Substitutions in a minibinder against ADP-ribose pyrophosphatase

The target is ADP-ribose pyrophosphatase, an enzyme that hydrolyses ADP-ribose. The site addressed by this 63-residue minibinder is made mostly of strands and loops. All structures and binding effects described here are computed, and none is measured.

Target sequence: MSDYPPQDGRRHEPLPEPHPDWHVIESVPEYETGWFVAGYDRVEQPDGTEKRYYWAELPTAVVITAVTDDHVLFVEQYRPTIRHEQLELPAGVVEAGESATAAAERELEEETGFCADSLSVLEEVWVATGVLRHKRAYVFAEGLTPTQQDLDDSEFLTPRAVPADEALPTARSRPLNEATLQGLTLADEEGLL

Starting binder sequence: GEDAQRFIRFFIRYVRRNVRTADDGEARRLIEQLRRVLAEYGDDMEPVQRLYLRRSLRFLENR

Structure prediction before any mutation:
Amino acid sequence: MSDYPPQDGRRHEPLPEPHPDWHVIESVPEYETGWFVAGYDRVEQPDGTEKRYYWAELPTAVVITAVTDDHVLFVEQYRPTIRHEQLELPAGVVEAGESATAAAERELEEETGFCADSLSVLEEVWVATGVLRHKRAYVFAEGLTPTQQDLDDSEFLTPRAVPADEALPTARSRPLNEATLQGLTLADEEGLL
Amino acid sequence: GEDAQRFIRFFIRYVRRNVRTADDGEARRLIEQLRRVLAEYGDDMEPVQRLYLRRSLRFLENR
Repeated sequence: MSDYPPQDGRRHEPLPEPHPDWHVIESVPEYETGWFVAGYDRVEQPDGTEKRYYWAELPTAVVITAVTDDHVLFVEQYRPTIRHEQLELPAGVVEAGESATAAAERELEEETGFCADSLSVLEEVWVATGVLRHKRAYVFAEGLTPTQQDLDDSEFLTPRAVPADEALPTARSRPLNEATLQGLTLADEEGLL
Repeated sequence: GEDAQRFIRFFIRYVRRNVRTADDGEARRLIEQLRRVLAEYGDDMEPVQRLYLRRSLRFLENR
């Protein structure tokens, strides 16, 4: 179970109160989609001047290192947002009221056809803090068993099994996916690969 | 080849639909089928295909 459960709202977590020397005069959402919001805070800086600090607010995501004795699960897909194929760890967003491990289990099943006997959060991080209000939970999963969930209609995403001793080299190949590299690096540091 | 991969994909779909709902008789037959397909087509399988079928076999054997 995650020590950092998702919080309420689209982001699933409230922000801490502003530092007293960085007064938030107003918080202005400028662009809303069905899954992220972008806007700015107008902030009085410690020297008394004002500045707009632009942000984009996204729900917490999970990134899953799912292993067997000798393989790590990846997914291969075309990412329209960067117009490139990517070989990535399975990943998805945490839904309202869902823990990071519950989200990871759901996304793993949906994307790979496996469920896991054991899931644990290795780390939760803030991503690109100069602009993003976005957290990522890195989840480790093992004890993979088949799920009944049908993948036949998921024509846009192809699960892959990569040998464990090739997982980090694969994550470092270009085009490089930062979340995939970080998830594998964290697991490797813990001796889990 | 293409014919082997077409069969492997079909067989995985069949296993997926049956692995968790099989009664004892169905499970026994499915175990036999899994063993034969893994032995005969193992070298034609992608690693993830082989993994799925091996884990399905293990799941059924441990029921």

In the starting model, binder helix 3 lays V48, L51, Y52, R55 and F59 across a target surface that includes T68, F114, P146 and the strand from P159 to A161. From binder helix 1, R16 and R20 reach the target stretch between T145 and L151.

The first variant changes L to A at binder position 51, in helix 3. Relative to the start, this is likely very detrimental to binding. The leucine rests against target T68 and F114, whereas with alanine the binder cannot be placed reliably. A methyl group is probably too small to cover this surface. The start remains the best design so far.

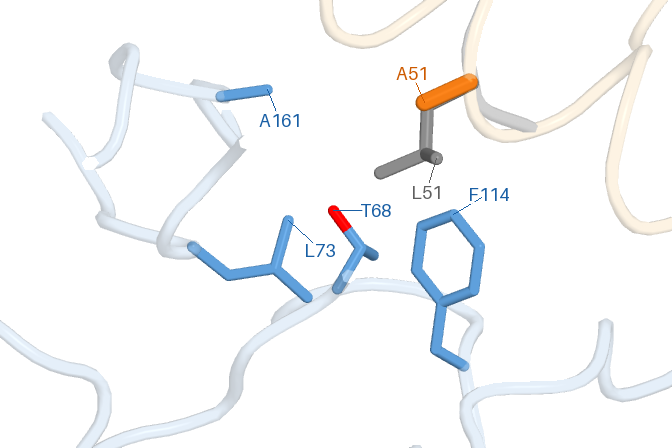
L to A at position 51, overlaid on the starting pose, with the old side chain gray, the new one orange and target T68, L73, F114 and A161 blue. Only one of the repeated predictions is pictured each time, with dashes for its possible hydrogen bonds; the text counts only contacts that most of the models share.

Next is V to Y at position 48, also in helix 3, which is predicted to enhance affinity. Valine touches target P159, R160 and A161. Tyrosine keeps P159 and R160, extends to F114 and hydrogen bonds to the backbone of T112. Elsewhere, binder P47 meets target A161, binder L51 trades target F114 for D69, and binder R55 forms a salt bridge with D69, while binder Y52 loses its hydrogen bond to the target T147 backbone. The gain plausibly comes from a ring long enough to span the patch and present a hydroxyl at its far side. This variant becomes the best design so far.

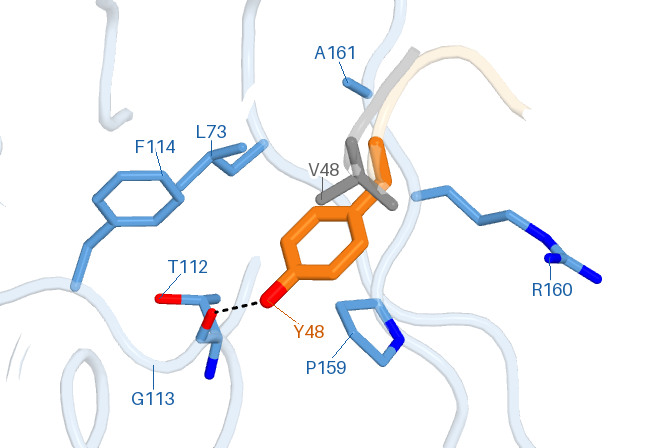
V to Y at position 48, with target T112, F114, P159, R160 and A161.

With E to Y at position 46, in a binder loop, predicted binding strength is far lower than for the best design so far. The glutamate forms a salt bridge with target R160, and tyrosine finds no lasting contact. Losing the charge pair is the likely cost.

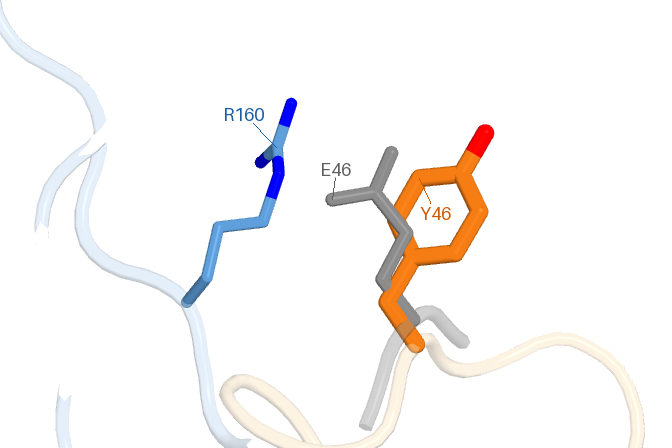
E to Y at position 46, beside target R160.

E to V at the same position is likely to be strongly detrimental to binding, relative to the best design so far. Valine cannot pair with target R160, and the model gives no dependable placement of the binder. Since neither an aromatic nor a small branched side chain substitutes for it, the negative charge appears to matter. E46 stays.

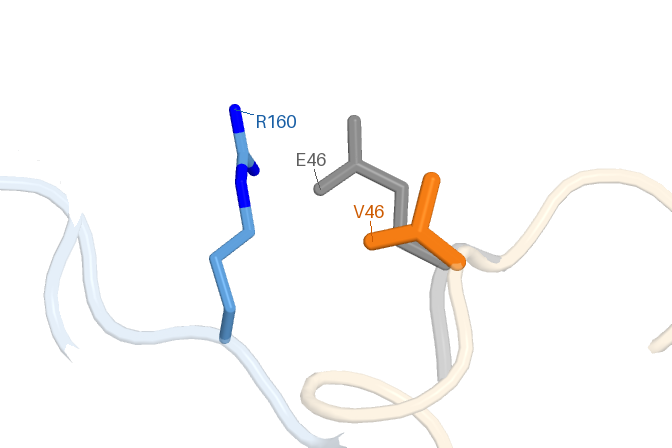
E to V at position 46, overlaid on the earlier pose beside target R160.

Y to I at position 48 is modelled as an affinity-reducing change. Isoleucine sits on target P159, R160 and A161, as valine did, and gives up F114 and the hydrogen bond to T112. Binder L51 regains target F114 and binder Y52 regains its bond to target T147, but these apparently do not make up for the reach of tyrosine, which is kept.

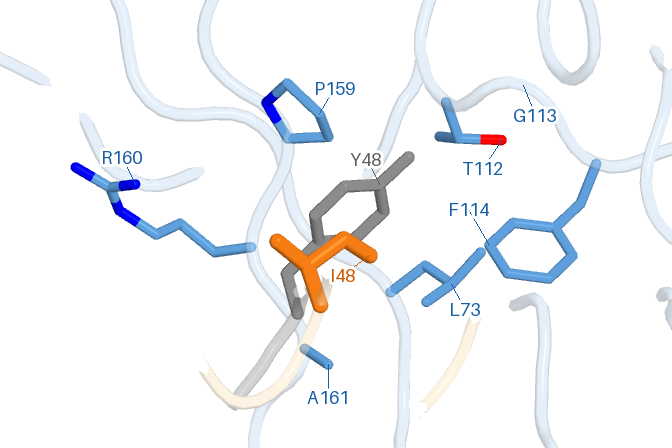
Y to I at position 48, with target T112, F114, P159, R160 and A161.

For P to I at position 47, at the start of helix 3, computed binding strength seems level with the best design so far. Proline touches target A161. Isoleucine touches both A161 and H71, and binder L51 also meets H71. The added contact brings no evident benefit, so proline stays.

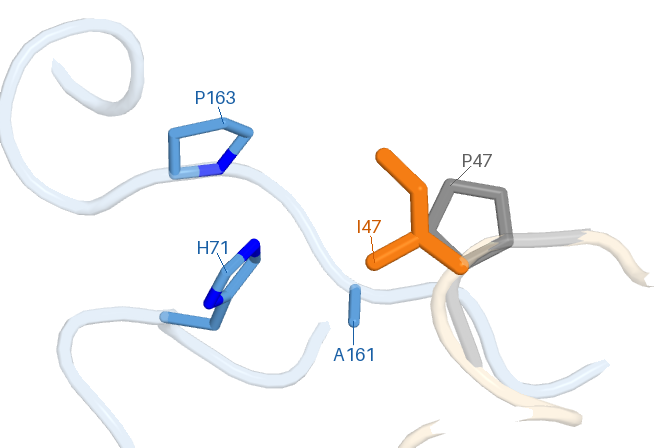
P to I at position 47, with target H71, A161 and P163.

S to F at position 56, in helix 3, is expected to bind less well than the best design so far. Serine only grazes target P146, while phenylalanine settles against it. In helix 1, however, binder V19 loses P146 and binder R20 loses its hydrogen bonds to target T145 and P146, although binder R13 and R16 gain salt bridges with target D153. The ring may displace helix 1 from a more favorable position. Serine is retained.

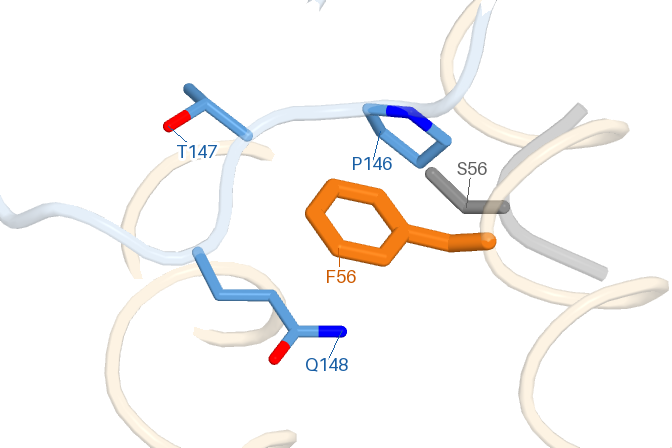
S to F at position 56, with target P146, T147 and Q148.

In the modelled complex, R to S at position 17, in helix 1, reduces affinity. Arginine makes only glancing contact with target Q148, and serine has no persistent partner. So small a difference in contacts does not explain the result. R17 stays.

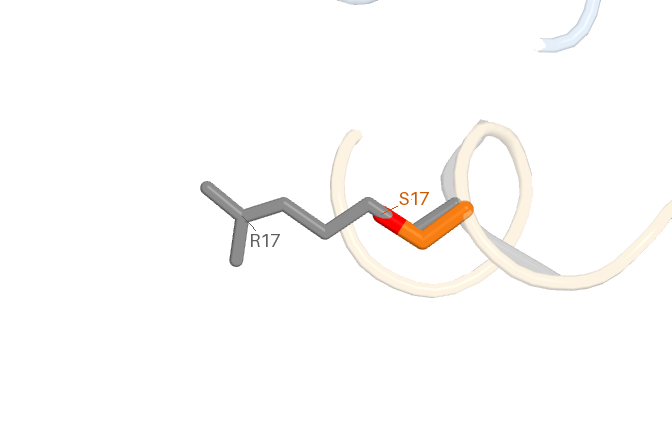
R to S at position 17, with no target residue near enough to draw.

Predicted binding for Y to R at position 48 is far weaker than for the best design so far. Tyrosine contacts target T112, F114, P159 and R160, but the arginine variant has no trustworthy bound arrangement to compare. Losing the ring and bringing a positive charge near target R160 could both contribute. The substitution is dropped.

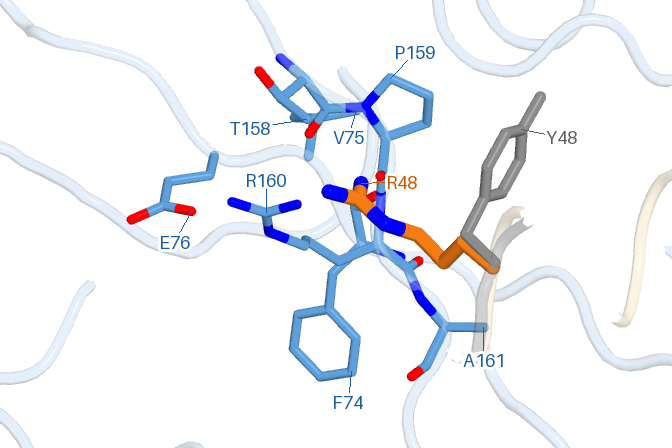
Y to R at position 48, overlaid on the earlier pose, with target E76, P159, R160 and A161.

P to A at position 47 is likely neutral for predicted binding. Alanine touches target A161 just as proline does. Together with the isoleucine result, this suggests a position tolerant of nonpolar side chains of different sizes. The best design so far is unchanged.

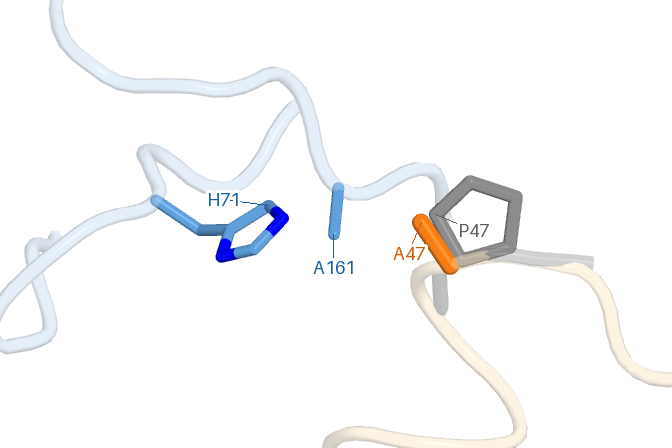
P to A at position 47, with target H71 and A161.

R to A at position 55, in helix 3, is computed to be an affinity-enhancing change. Arginine lies against target F114, forms a salt bridge with D69 and hydrogen bonds to the L144 backbone. Alanine keeps only F114, and binder L51 shifts from target T68 to H71. The lost contacts do not explain a gain, though the polar bonds may not have repaid the cost of ordering and desolvating a long, charged side chain. A55 is carried forward with Y48 in the new best design so far.

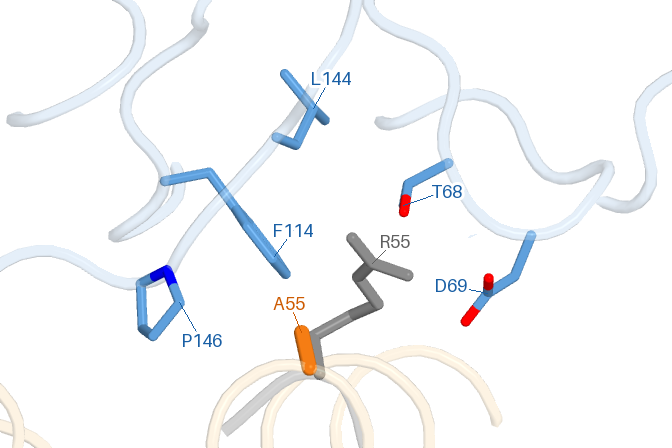
R to A at position 55, with target D69, F114 and L144.

With R to A at position 16, in helix 1, modelled binding strength is about level with this new best design. By this stage the arginine only skims target T112, G113 and T147 to Q149, and alanine touches L151. Such light contacts probably leave little to lose. R16 is kept.

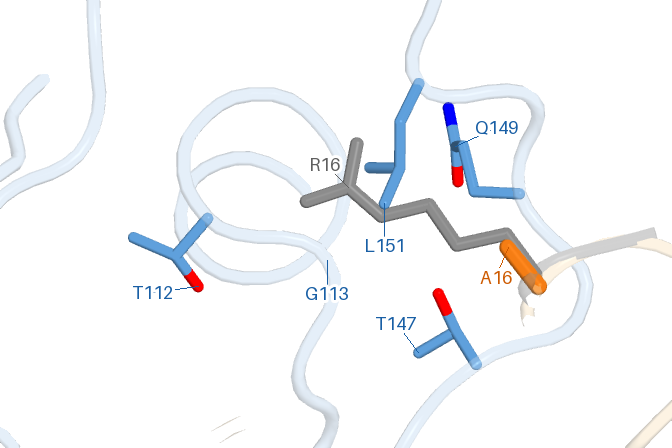
R to A at position 16, with target T112, G113, T147, Q149 and L151.

Y to D at position 48 is predicted to be highly detrimental to binding, relative to the best design so far. Aspartate still touches target P159 and R160 but loses T112 and F114, and the salt bridge from binder E46 to target R160 disappears. A short, charged side chain seems poorly suited to this partly nonpolar patch, and it may disturb the neighboring charge pair. Tyrosine stays.

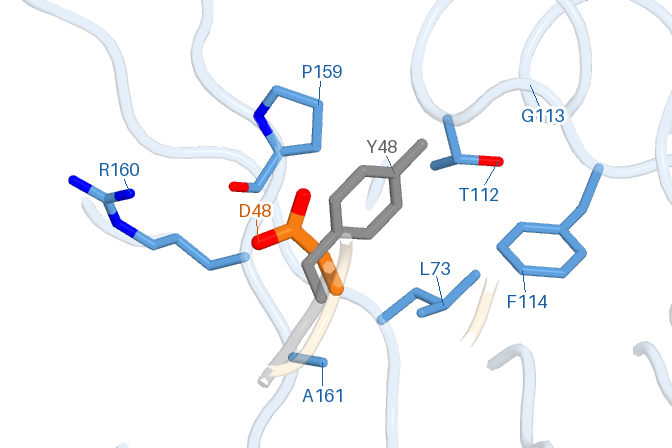
Y to D at position 48, with target T112, F114, P159 and R160.

F to S at position 10, in helix 1, is affinity-neutral in the prediction. Neither residue holds a contact with the target, which fits the outcome, and a new contact between binder R20 and target Q148 makes no apparent difference. The substitution is not carried forward.

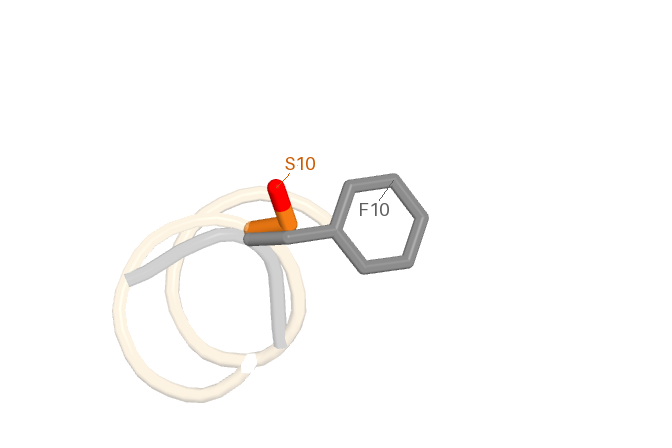
F to S at position 10, with no target residue near enough to draw.

For A to L at position 55, expected binding strength is about the same as for the best design so far. Both side chains rest on target F114. Binder L51 moves from target D69 to T68, and binder R54 gains a salt bridge with target D70. Since leucine fits, the drawback of arginine may have been its charge or length more than bulk alone. Alanine stays.

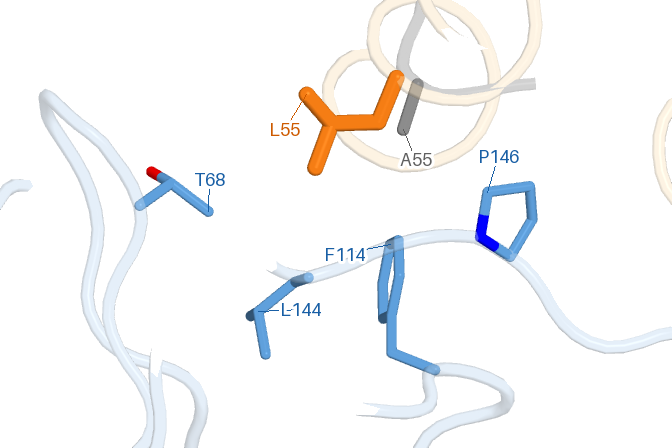
A to L at position 55, with target T68, F114, L144 and P146.

The best design overall combines V to Y at position 48 with R to A at position 55. It is predicted to bind far better than the start, and its interface is modelled with confidence.

Final binder sequence: GEDAQRFIRFFIRYVRRNVRTADDGEARRLIEQLRRVLAEYGDDMEPYQRLYLRASLRFLENR

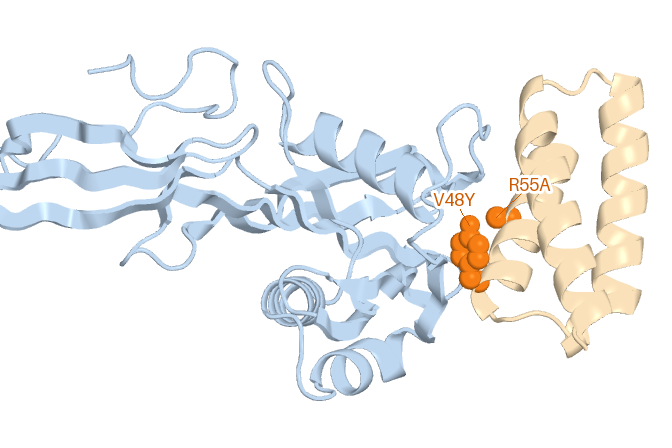
The final complex, with the target pale blue, the binder pale orange and the side chains that differ from the start as orange spheres.

The predictions favor a binder whose helix 3 covers the target surface around F114, P146 and P159. They prefer tyrosine at binder position 48, reaching target F114 and the T112 backbone, leucine over alanine at 51, and glutamate at 46 to pair with target R160. Position 55 does best with a nonpolar side chain, either alanine or leucine. In the final model, binder V19, Y52 and F59 also gather around target P146, binder R20 hydrogen bonds to target T145 and P146, and binder R58 pairs with target D69, though none of these is varied directly.

Binder positions 10, 16 and 47 tolerate the substitutions tried. The predictions disfavor a charged or shorter aliphatic side chain at 48, loss of the acid at 46, phenylalanine at 56 and, for unclear reasons, serine at 17.